# A minibinder against a DUF4296 domain-containing protein

The target is a DUF4296 domain-containing protein from Bacteroidota.

Target sequence: MTNKLFVFFLTLALVAGCGPVEENKSKKIPQNILNLDKMAELIADLQIAESVLNELQRNGEYDKSKAATLMSSIFETNGITQQAFDESRLFYENNPHLYELVYEKVITLLTEKQTELTVKAQKDSVLRKMPLPQ

Starting binder: MSEEERKEEEYEAFKEGISEAIELLKERLEKIRETGKIDEETYIELAIARAQFNFAKFIYEQYFEDYPGGEELLDEFEELLNER

This is the structural model for those sequences.
Amino acid sequence: MTNKLFVFFLTLALVAGCGPVEENKSKKIPQNILNLDKMAELIADLQIAESVLNELQRNGEYDKSKAATLMSSIFETNGITQQAFDESRLFYENNPHLYELVYEKVITLLTEKQTELTVKAQKDSVLRKMPLPQ
Amino acid sequence: MSEEERKEEEYEAFKEGISEAIELLKERLEKIRETGKIDEETYIELAIARAQFNFAKFIYEQYFEDYPGGEELLDEFEELLNER
């Protein structure tokens, strides 16, 4: 059950050992920059989109128009412009300890989505096998 | 232990973490090849691997730039993400 992925994430703690005070982190972020939660939510969606696009490319179904539509819908769904994301990425790249926290949250969000899908699939399988008189 | 020795130990642990992520990705790709199925769960699993890669690349560039062996590991990771 315990795997070395936790060791990988614990490497962060070793590197960040001299900057432990992270109180009010959202208050250190300029108004025009996505806060940790918003940044992580957007990055998680972009990672999923990237995996979809890579699979389309692998099976010969990649289409630049489809990719642009997918990316546009992700920004629209999150209520965020491409420009706001680009500015935020630059800010976090210049503030590595904050960016580390963003990525911890990204992995957590994706893992939660994975768990939700597993539970839903099990529930749907059970319901499908139960005869429902209509 | 000197600061340099501590950082060398951190780097070796970091490389081991990348190697484990690579091995997990290989296992997922093997299962995809065996089943022939790409579903929503598979996309999430591949997204997790991509996030691990992007994060590892960021950490390498910030803290371990030019350390030996890391670029080769990250290149291997990226190639697996972009190939079957």
């Amino acid at each position: 059950m315990t795997n070395k992925l936790f060791v990988f994430f614990l490497t962060l703690a070793l590197v960040a050992g001299c900057g432990p005070v992270e109180e009010n982190k959202s208050k250190k972020i300029p108004q025009n920059i996505l806060n940790l939660d918003k940044m992580a939510e957007l990055i998680a969606d972009l990672q999923i989109a990237e995996s979809v696009l890579n699979e389309l490319q692998r099976n010969g179904e990649y289409d630049k128009s489809k990719a642009a539509t997918l990316m546009s819908s992700i920004f629209e769904t999150n209520g965020i412009t491409q420009q706001a994301f680009d500015e935020s990425r630059l800010f976090y790249e210049n503030n590595p300890h904050l960016y580390e926290l963003v990525y911890e949250k990204v992995i957590t969000l994706l893992t939660e989505k994975q768990t939700e899908l597993t539970v839903k699939a099990q529930k749907d399988s059970v319901l499908r096998k139960m005869p429902l008189p209509q | 232990m000197s600061e340099e020795e501590r950082k060398e130990e951190e780097y070796e642990a970091f490389k081991e973490g990348i190697s484990e992520a690579i091995e997990l990705l290989k296992e997922r790709l093997e299962k995809i090849r065996e089943t022939g199925k790409i579903d929503e769960e598979t996309y999430i699993e591949l997204a997790i691997a991509r996030a691990q890669f992007n994060f590892a690349k960021f950490i390498y560039e910030q803290y371990f730039e030019d350390y030996p062996g890391g670029e080769e590991l990250l290149d291997e990771f990226e190639e697996l993400l972009n190939e079957r």

All structures and binding effects described here are computed, not measured, and may be mistaken.

## Early in helix 2, and the neighboring helix 1

Together, E10D, A13H and A47W in the binder are predicted to strongly disfavor binding. Binder Ala47, in helix 2, sits against target Gln47, Ile48 and Leu110. Tryptophan gives up Gln47 and hydrogen-bonds to target Ser51, while binder Tyr43 loses its hold on target Ser51 and Val52. In helix 1, Asp10 meets target Val15 and His13 finds no lasting partner. Crowding at 47 is a plausible cause, though untested alone.

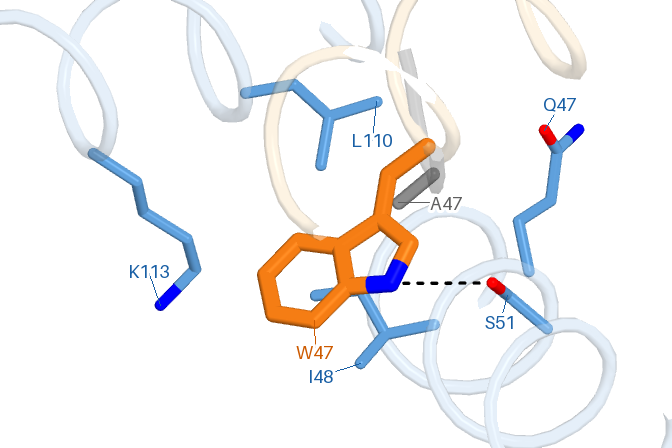
A47W near target Gln47, Ile48, Ser51 and Leu110, with the old side chain gray, the new one orange and target residues blue. These views use one predicted model apiece and draw its polar contacts as dashes; the text follows the consensus of the predictions, so the two can differ.

The bottom line on Y43L is improved predicted binding over the starting design. Leucine keeps this helix 2 position's backbone hydrogen bond to target Ser51 and its packing against Ser51 and Val52, dropping only Glu55. A compact aliphatic group may fit here better than a phenol ring. This variant becomes the reference, on which later substitutions are made.

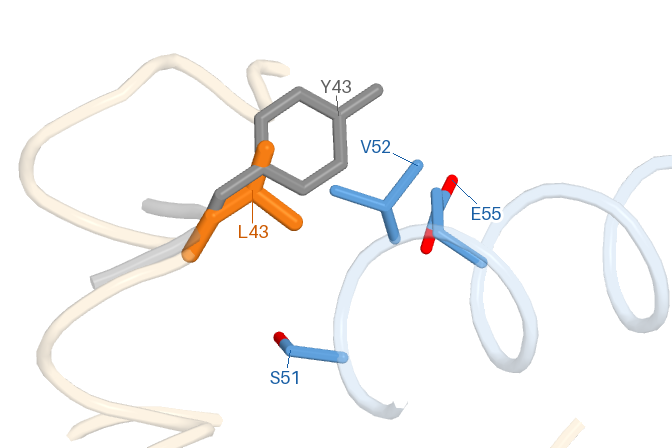
Y43L beside target Ser51, Val52 and Glu55.

Carrying A21P, the binder is expected to attach about as firmly as the reference. Alanine at this helix 1 position has no lasting target contact, whereas proline reaches target Leu5. Proline's usual cost to a helix may offset that gain, and it is not kept.

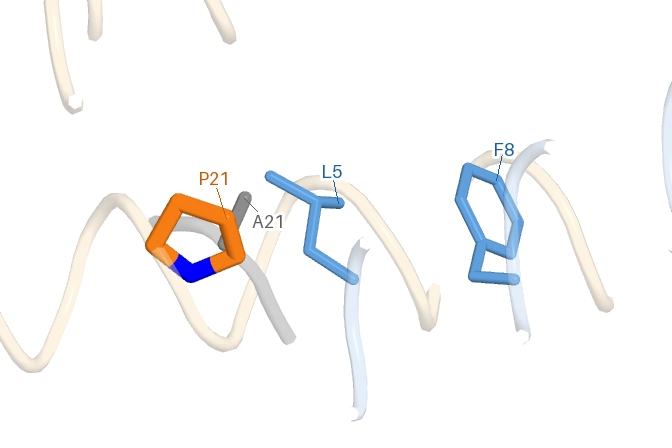
A21P near target Leu5 and Phe8.

The I48T variant's affinity is estimated to be close to that of the reference. Binder Ile48 touches target Leu110 and Gln114, and the smaller, polar threonine retains only Leu110. Binder Arg50 also gains a salt bridge to target Glu50. A full-sized hydrophobe seems dispensable here, but isoleucine stays.

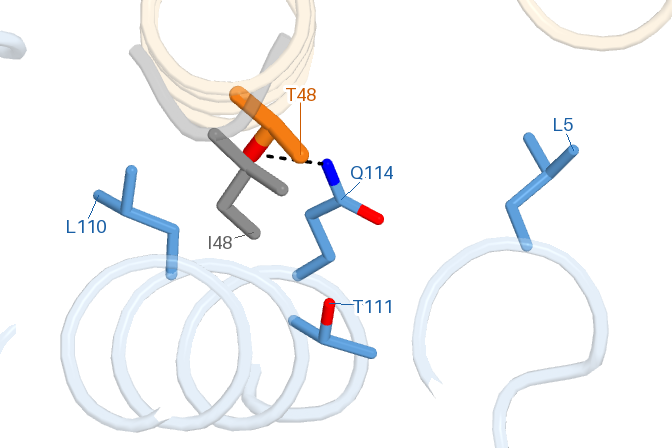
I48T near target Leu110, Thr111 and Gln114.

The modelled outcome of R50N is essentially no change in engagement. Binder Arg50 lies against target Glu50, while asparagine hydrogen-bonds to both Glu50 and Gln47. This polar patch apparently accepts a neutral partner as readily as a positive one. Arginine remains.

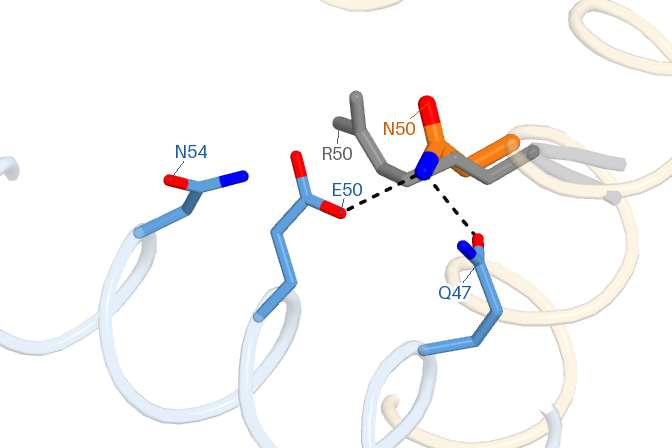
R50N with target Gln47, Glu50 and Asn54.

The predicted effect of F14K, R28F and L81N together is much weaker binding. In the reference, binder Phe14 in helix 1 rests on target Leu12, while binder Arg28 and Leu81 (helix 3) only graze the target. The variant cannot be placed on the target reliably, so its contacts offer no explanation.

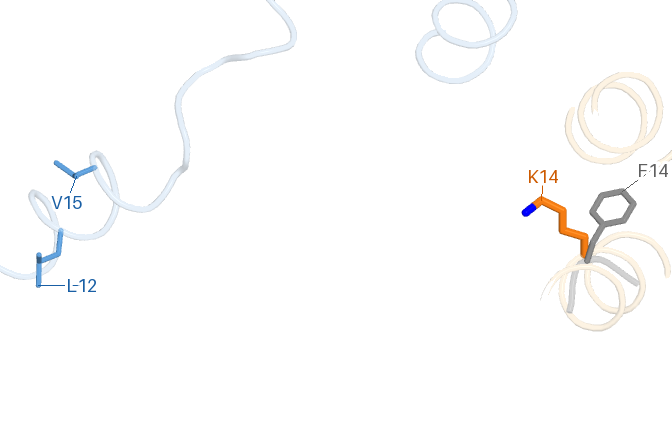
F14K near target Leu12 and Val15.

Combining A47L and Q52A in helix 2 is predicted to disfavor binding heavily. Binder position 52 contacts target Phe8 either way. Binder Leu47 adds contact with target Ser51, but binder Leu43 loses both its packing and its backbone hydrogen bond there. As with tryptophan, a larger residue at 47 seems to dislodge the preceding helical turn, although Q52A may contribute.

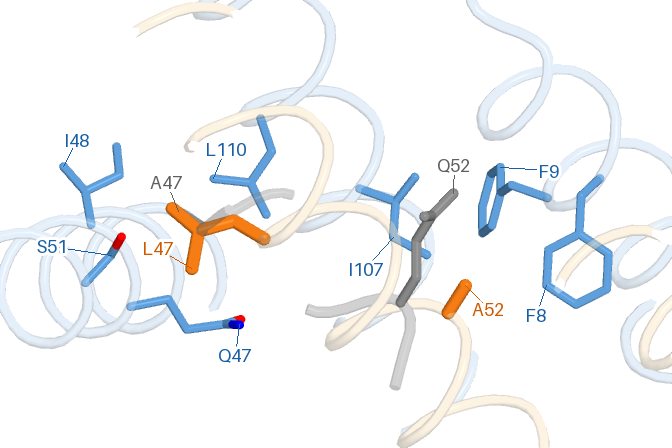
A47L and Q52A near target Phe8, Gln47, Ile48 and Ser51.

## The loop and the flanking contacts

For F14Q, R28V and I38E, the bottom line is that predicted binding is largely unaffected. Binder Gln14 abandons target Leu12, and Val28 makes no persistent contact. In the loop, Glu38 still touches target Glu55, as isoleucine did, now bringing like charges together, and the binder shifts position. The change is not adopted, but it suggests that losing Phe14 and Arg28 does not by itself explain the collapse with F14K, R28F and L81N.

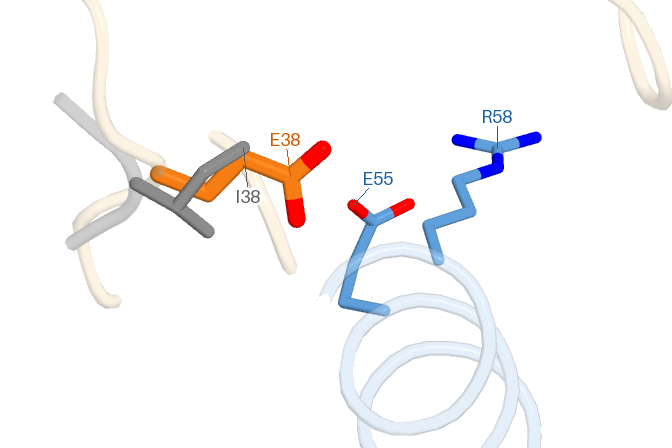
I38E beside target Glu55 and Arg58.

With L43G, the binder is expected to attach less firmly. Glycine only brushes target Ser51 and Val52, and the backbone hydrogen bond disappears. The binder shifts: its Ile38 moves onto target Val52, Leu56 and Asn59, while its Glu40 and Glu41 release target Leu117 and Thr118. Leucine probably anchors this end of helix 2, which flexible glycine may also destabilize.

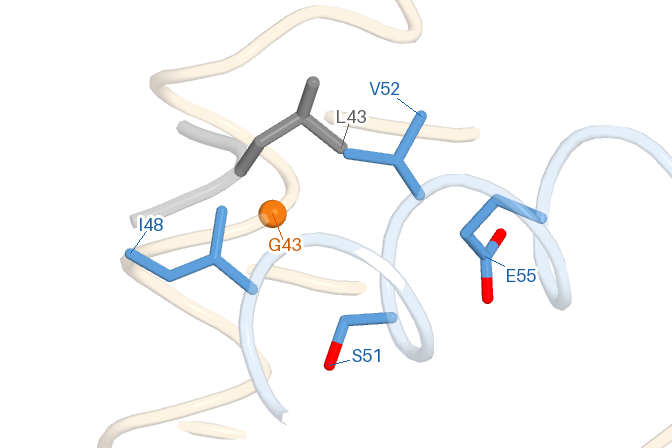
L43G near target Ile48, Ser51, Val52 and Glu55.

The E10Q variant's estimated affinity is similar to the reference's. Removing this helix 1 charge trades contact with target Cys18 for Val15, and binder Arg50 forms a salt bridge with target Glu50. The charge appears unimportant, and Glu10 stays.

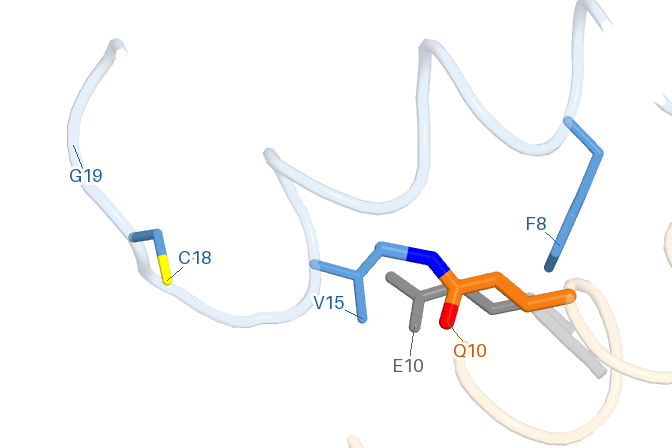
E10Q near target Val15 and Cys18.

## Along the length of helix 2

The computed outcome of A51T with Y63I is an improvement in engagement. Binder Ala51 touches target Gln47 and makes a backbone hydrogen bond to it. Threonine still hydrogen-bonds to Gln47 and also reaches target Tyr103, Val106 and Ile107. Binder Ile63 leaves the interface, forfeiting tyrosine's hydrogen bond to target Glu100. Threonine's hydroxyl and methyl groups plausibly suit this mixed surface, but neither substitution is tested alone. Both enter the reference.

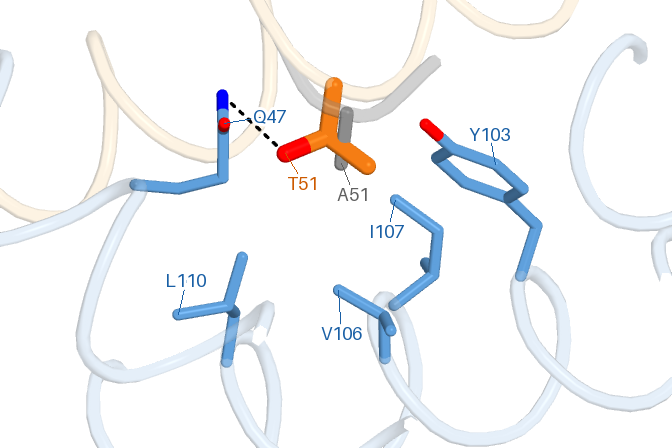
A51T among target Gln47, Tyr103, Val106 and Ile107.

A47Y with F58Y is expected to make binding far weaker. In the reference, binder Ala47 nestles against target Gln47 and Ile48, and binder Phe58 covers target Glu93, Pro96 and Tyr99. No dependable complex emerges for the variant. Bulk at 47 is again the suspect, though the hydroxyl added at 58 cannot be excluded.

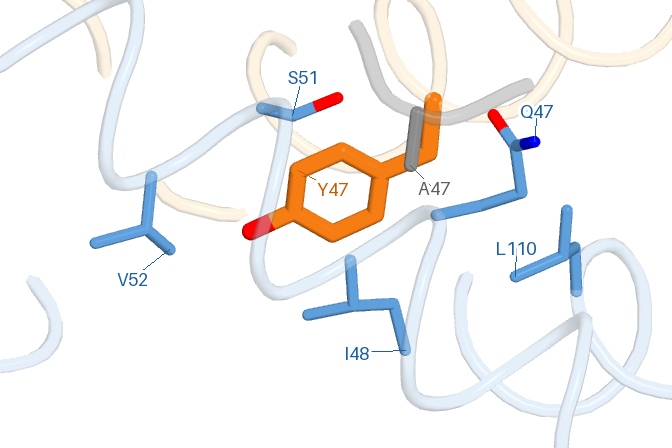
A47Y near target Gln47, Ile48 and Ser51.

## The margins of the interface

I38V in the binder's loop has a neutral predicted influence on binding. Valine preserves the contact with target Glu55, while the binder shifts and helix 1 loses contacts with target Lys4 and Phe8. Those contacts appear to contribute little. Ile38 is retained.

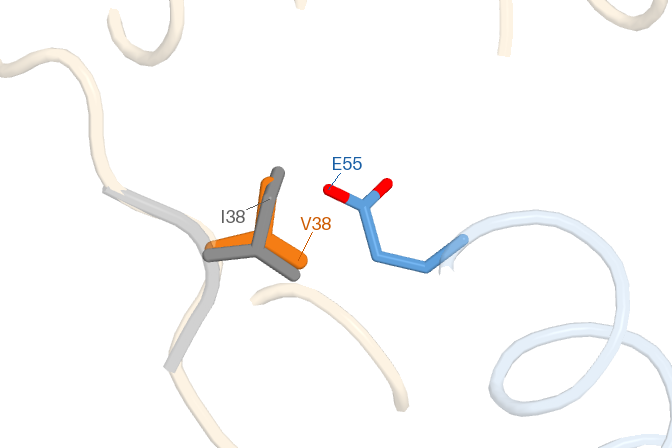
I38V beside target Glu55.

Taken together, E41M, E45T and I59V leave predicted binding about where it was. Binder Met41 exchanges glutamate's hydrogen bond to target Thr118 for packing against Gln114 and Leu117. Binder Thr45 maintains a hydrogen bond to target Gln114, and binder Val59 switches from target Glu100 to Leu12. These helix 2 exchanges may balance out, and the reference stands.

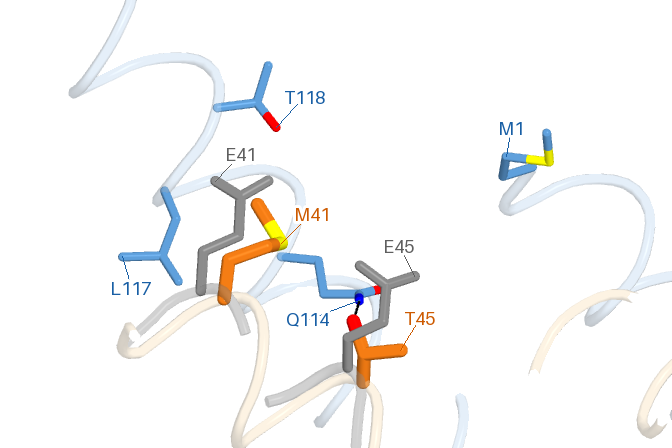
E41M and E45T near target Gln114, Leu117 and Thr118.

Carrying E41M, F55K and Q62N, the binder is expected to attach more firmly. Binder Met41 again replaces a hydrogen bond with packing, here against target Gln114, Leu117 and Thr118. Binder Lys55 keeps only Tyr103 from phenylalanine's contacts with target Phe9, Tyr99, Glu100 and Tyr103. Binder Asn62 settles on target Pro96, which glutamine merely skims, and binder Asn54 and Phe58 gain contact with target Tyr103.

Lysine may complement the nearby acidic target residues or make room for its neighbors. The previous variant, which also carries E41M, shows no net gain, but individual contributions remain unresolved. All three are carried forward.

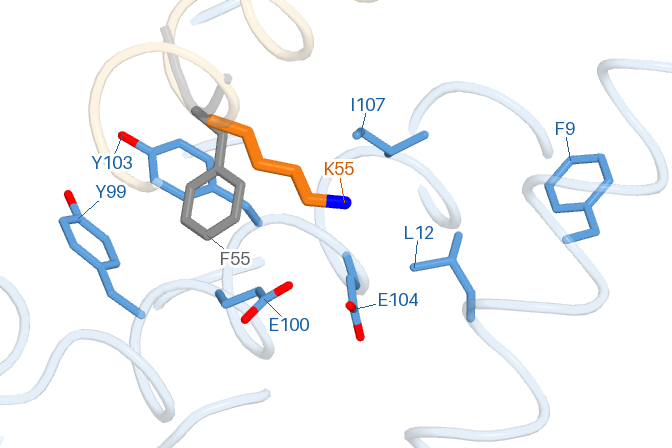
F55K near target Phe9, Tyr99, Glu100 and Tyr103.

With E27K and I59A, estimated affinity is close to that of the reference. Binder position 27, in helix 1, has no stable target contact with either charge. Binder Ala59 nearly loses isoleucine's contact with target Glu100, while binder Lys55 forms a salt bridge to that glutamate, perhaps compensating. Neither substitution is kept.

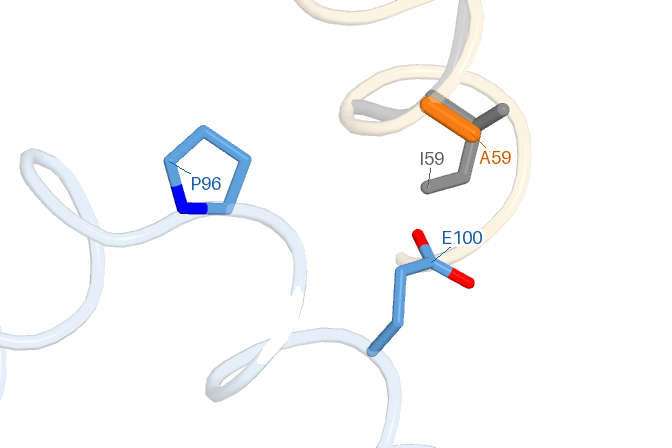
I59A near target Pro96 and Glu100.

## The assembled interface

The best design combines E41M, Y43L, A51T, F55K, Q62N and Y63I. It is predicted to bind far better than the starting binder, through a confidently modelled interface.

Final binder: MSEEERKEEEYEAFKEGISEAIELLKERLEKIRETGKIDEMTLIELAIARTQFNKAKFIYENIFEDYPGGEELLDEFEELLNER

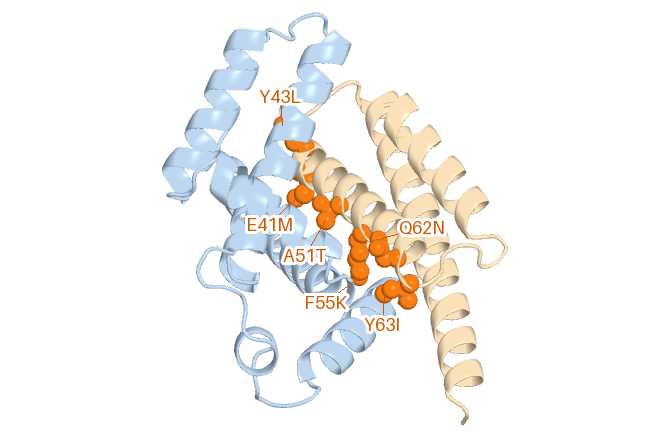
The final complex, with the target pale blue, the binder pale orange and side chains that differ from the start as orange spheres.

The predictions favor a binder whose helix 2 carries the interface, with its C-terminus contacting target Arg58. The clearest preference is for leucine at binder position 43, against target Ser51 and Val52, over tyrosine or glycine. Position 47 appears to need a small residue beside target Gln47 and Ile48, since every variant enlarging it fares much worse, albeit alongside other substitutions.

In combination, the predictions also favor binder Thr51 against target Val106 and Ile107, binder Met41 by target Leu117, binder Lys55 on target Tyr103 and binder Asn62 on target Pro96. The aromatic binder Phe58 spans target Pro96, Tyr99 and Tyr103 and is sensible to preserve. Binder positions 38, 48, 50 and 59 tolerate smaller or more polar side chains, and helix 1 offers no evident gain. The changes to avoid are bulk at 47, stripping the side chain from 43, and the combination of F14K, R28F and L81N.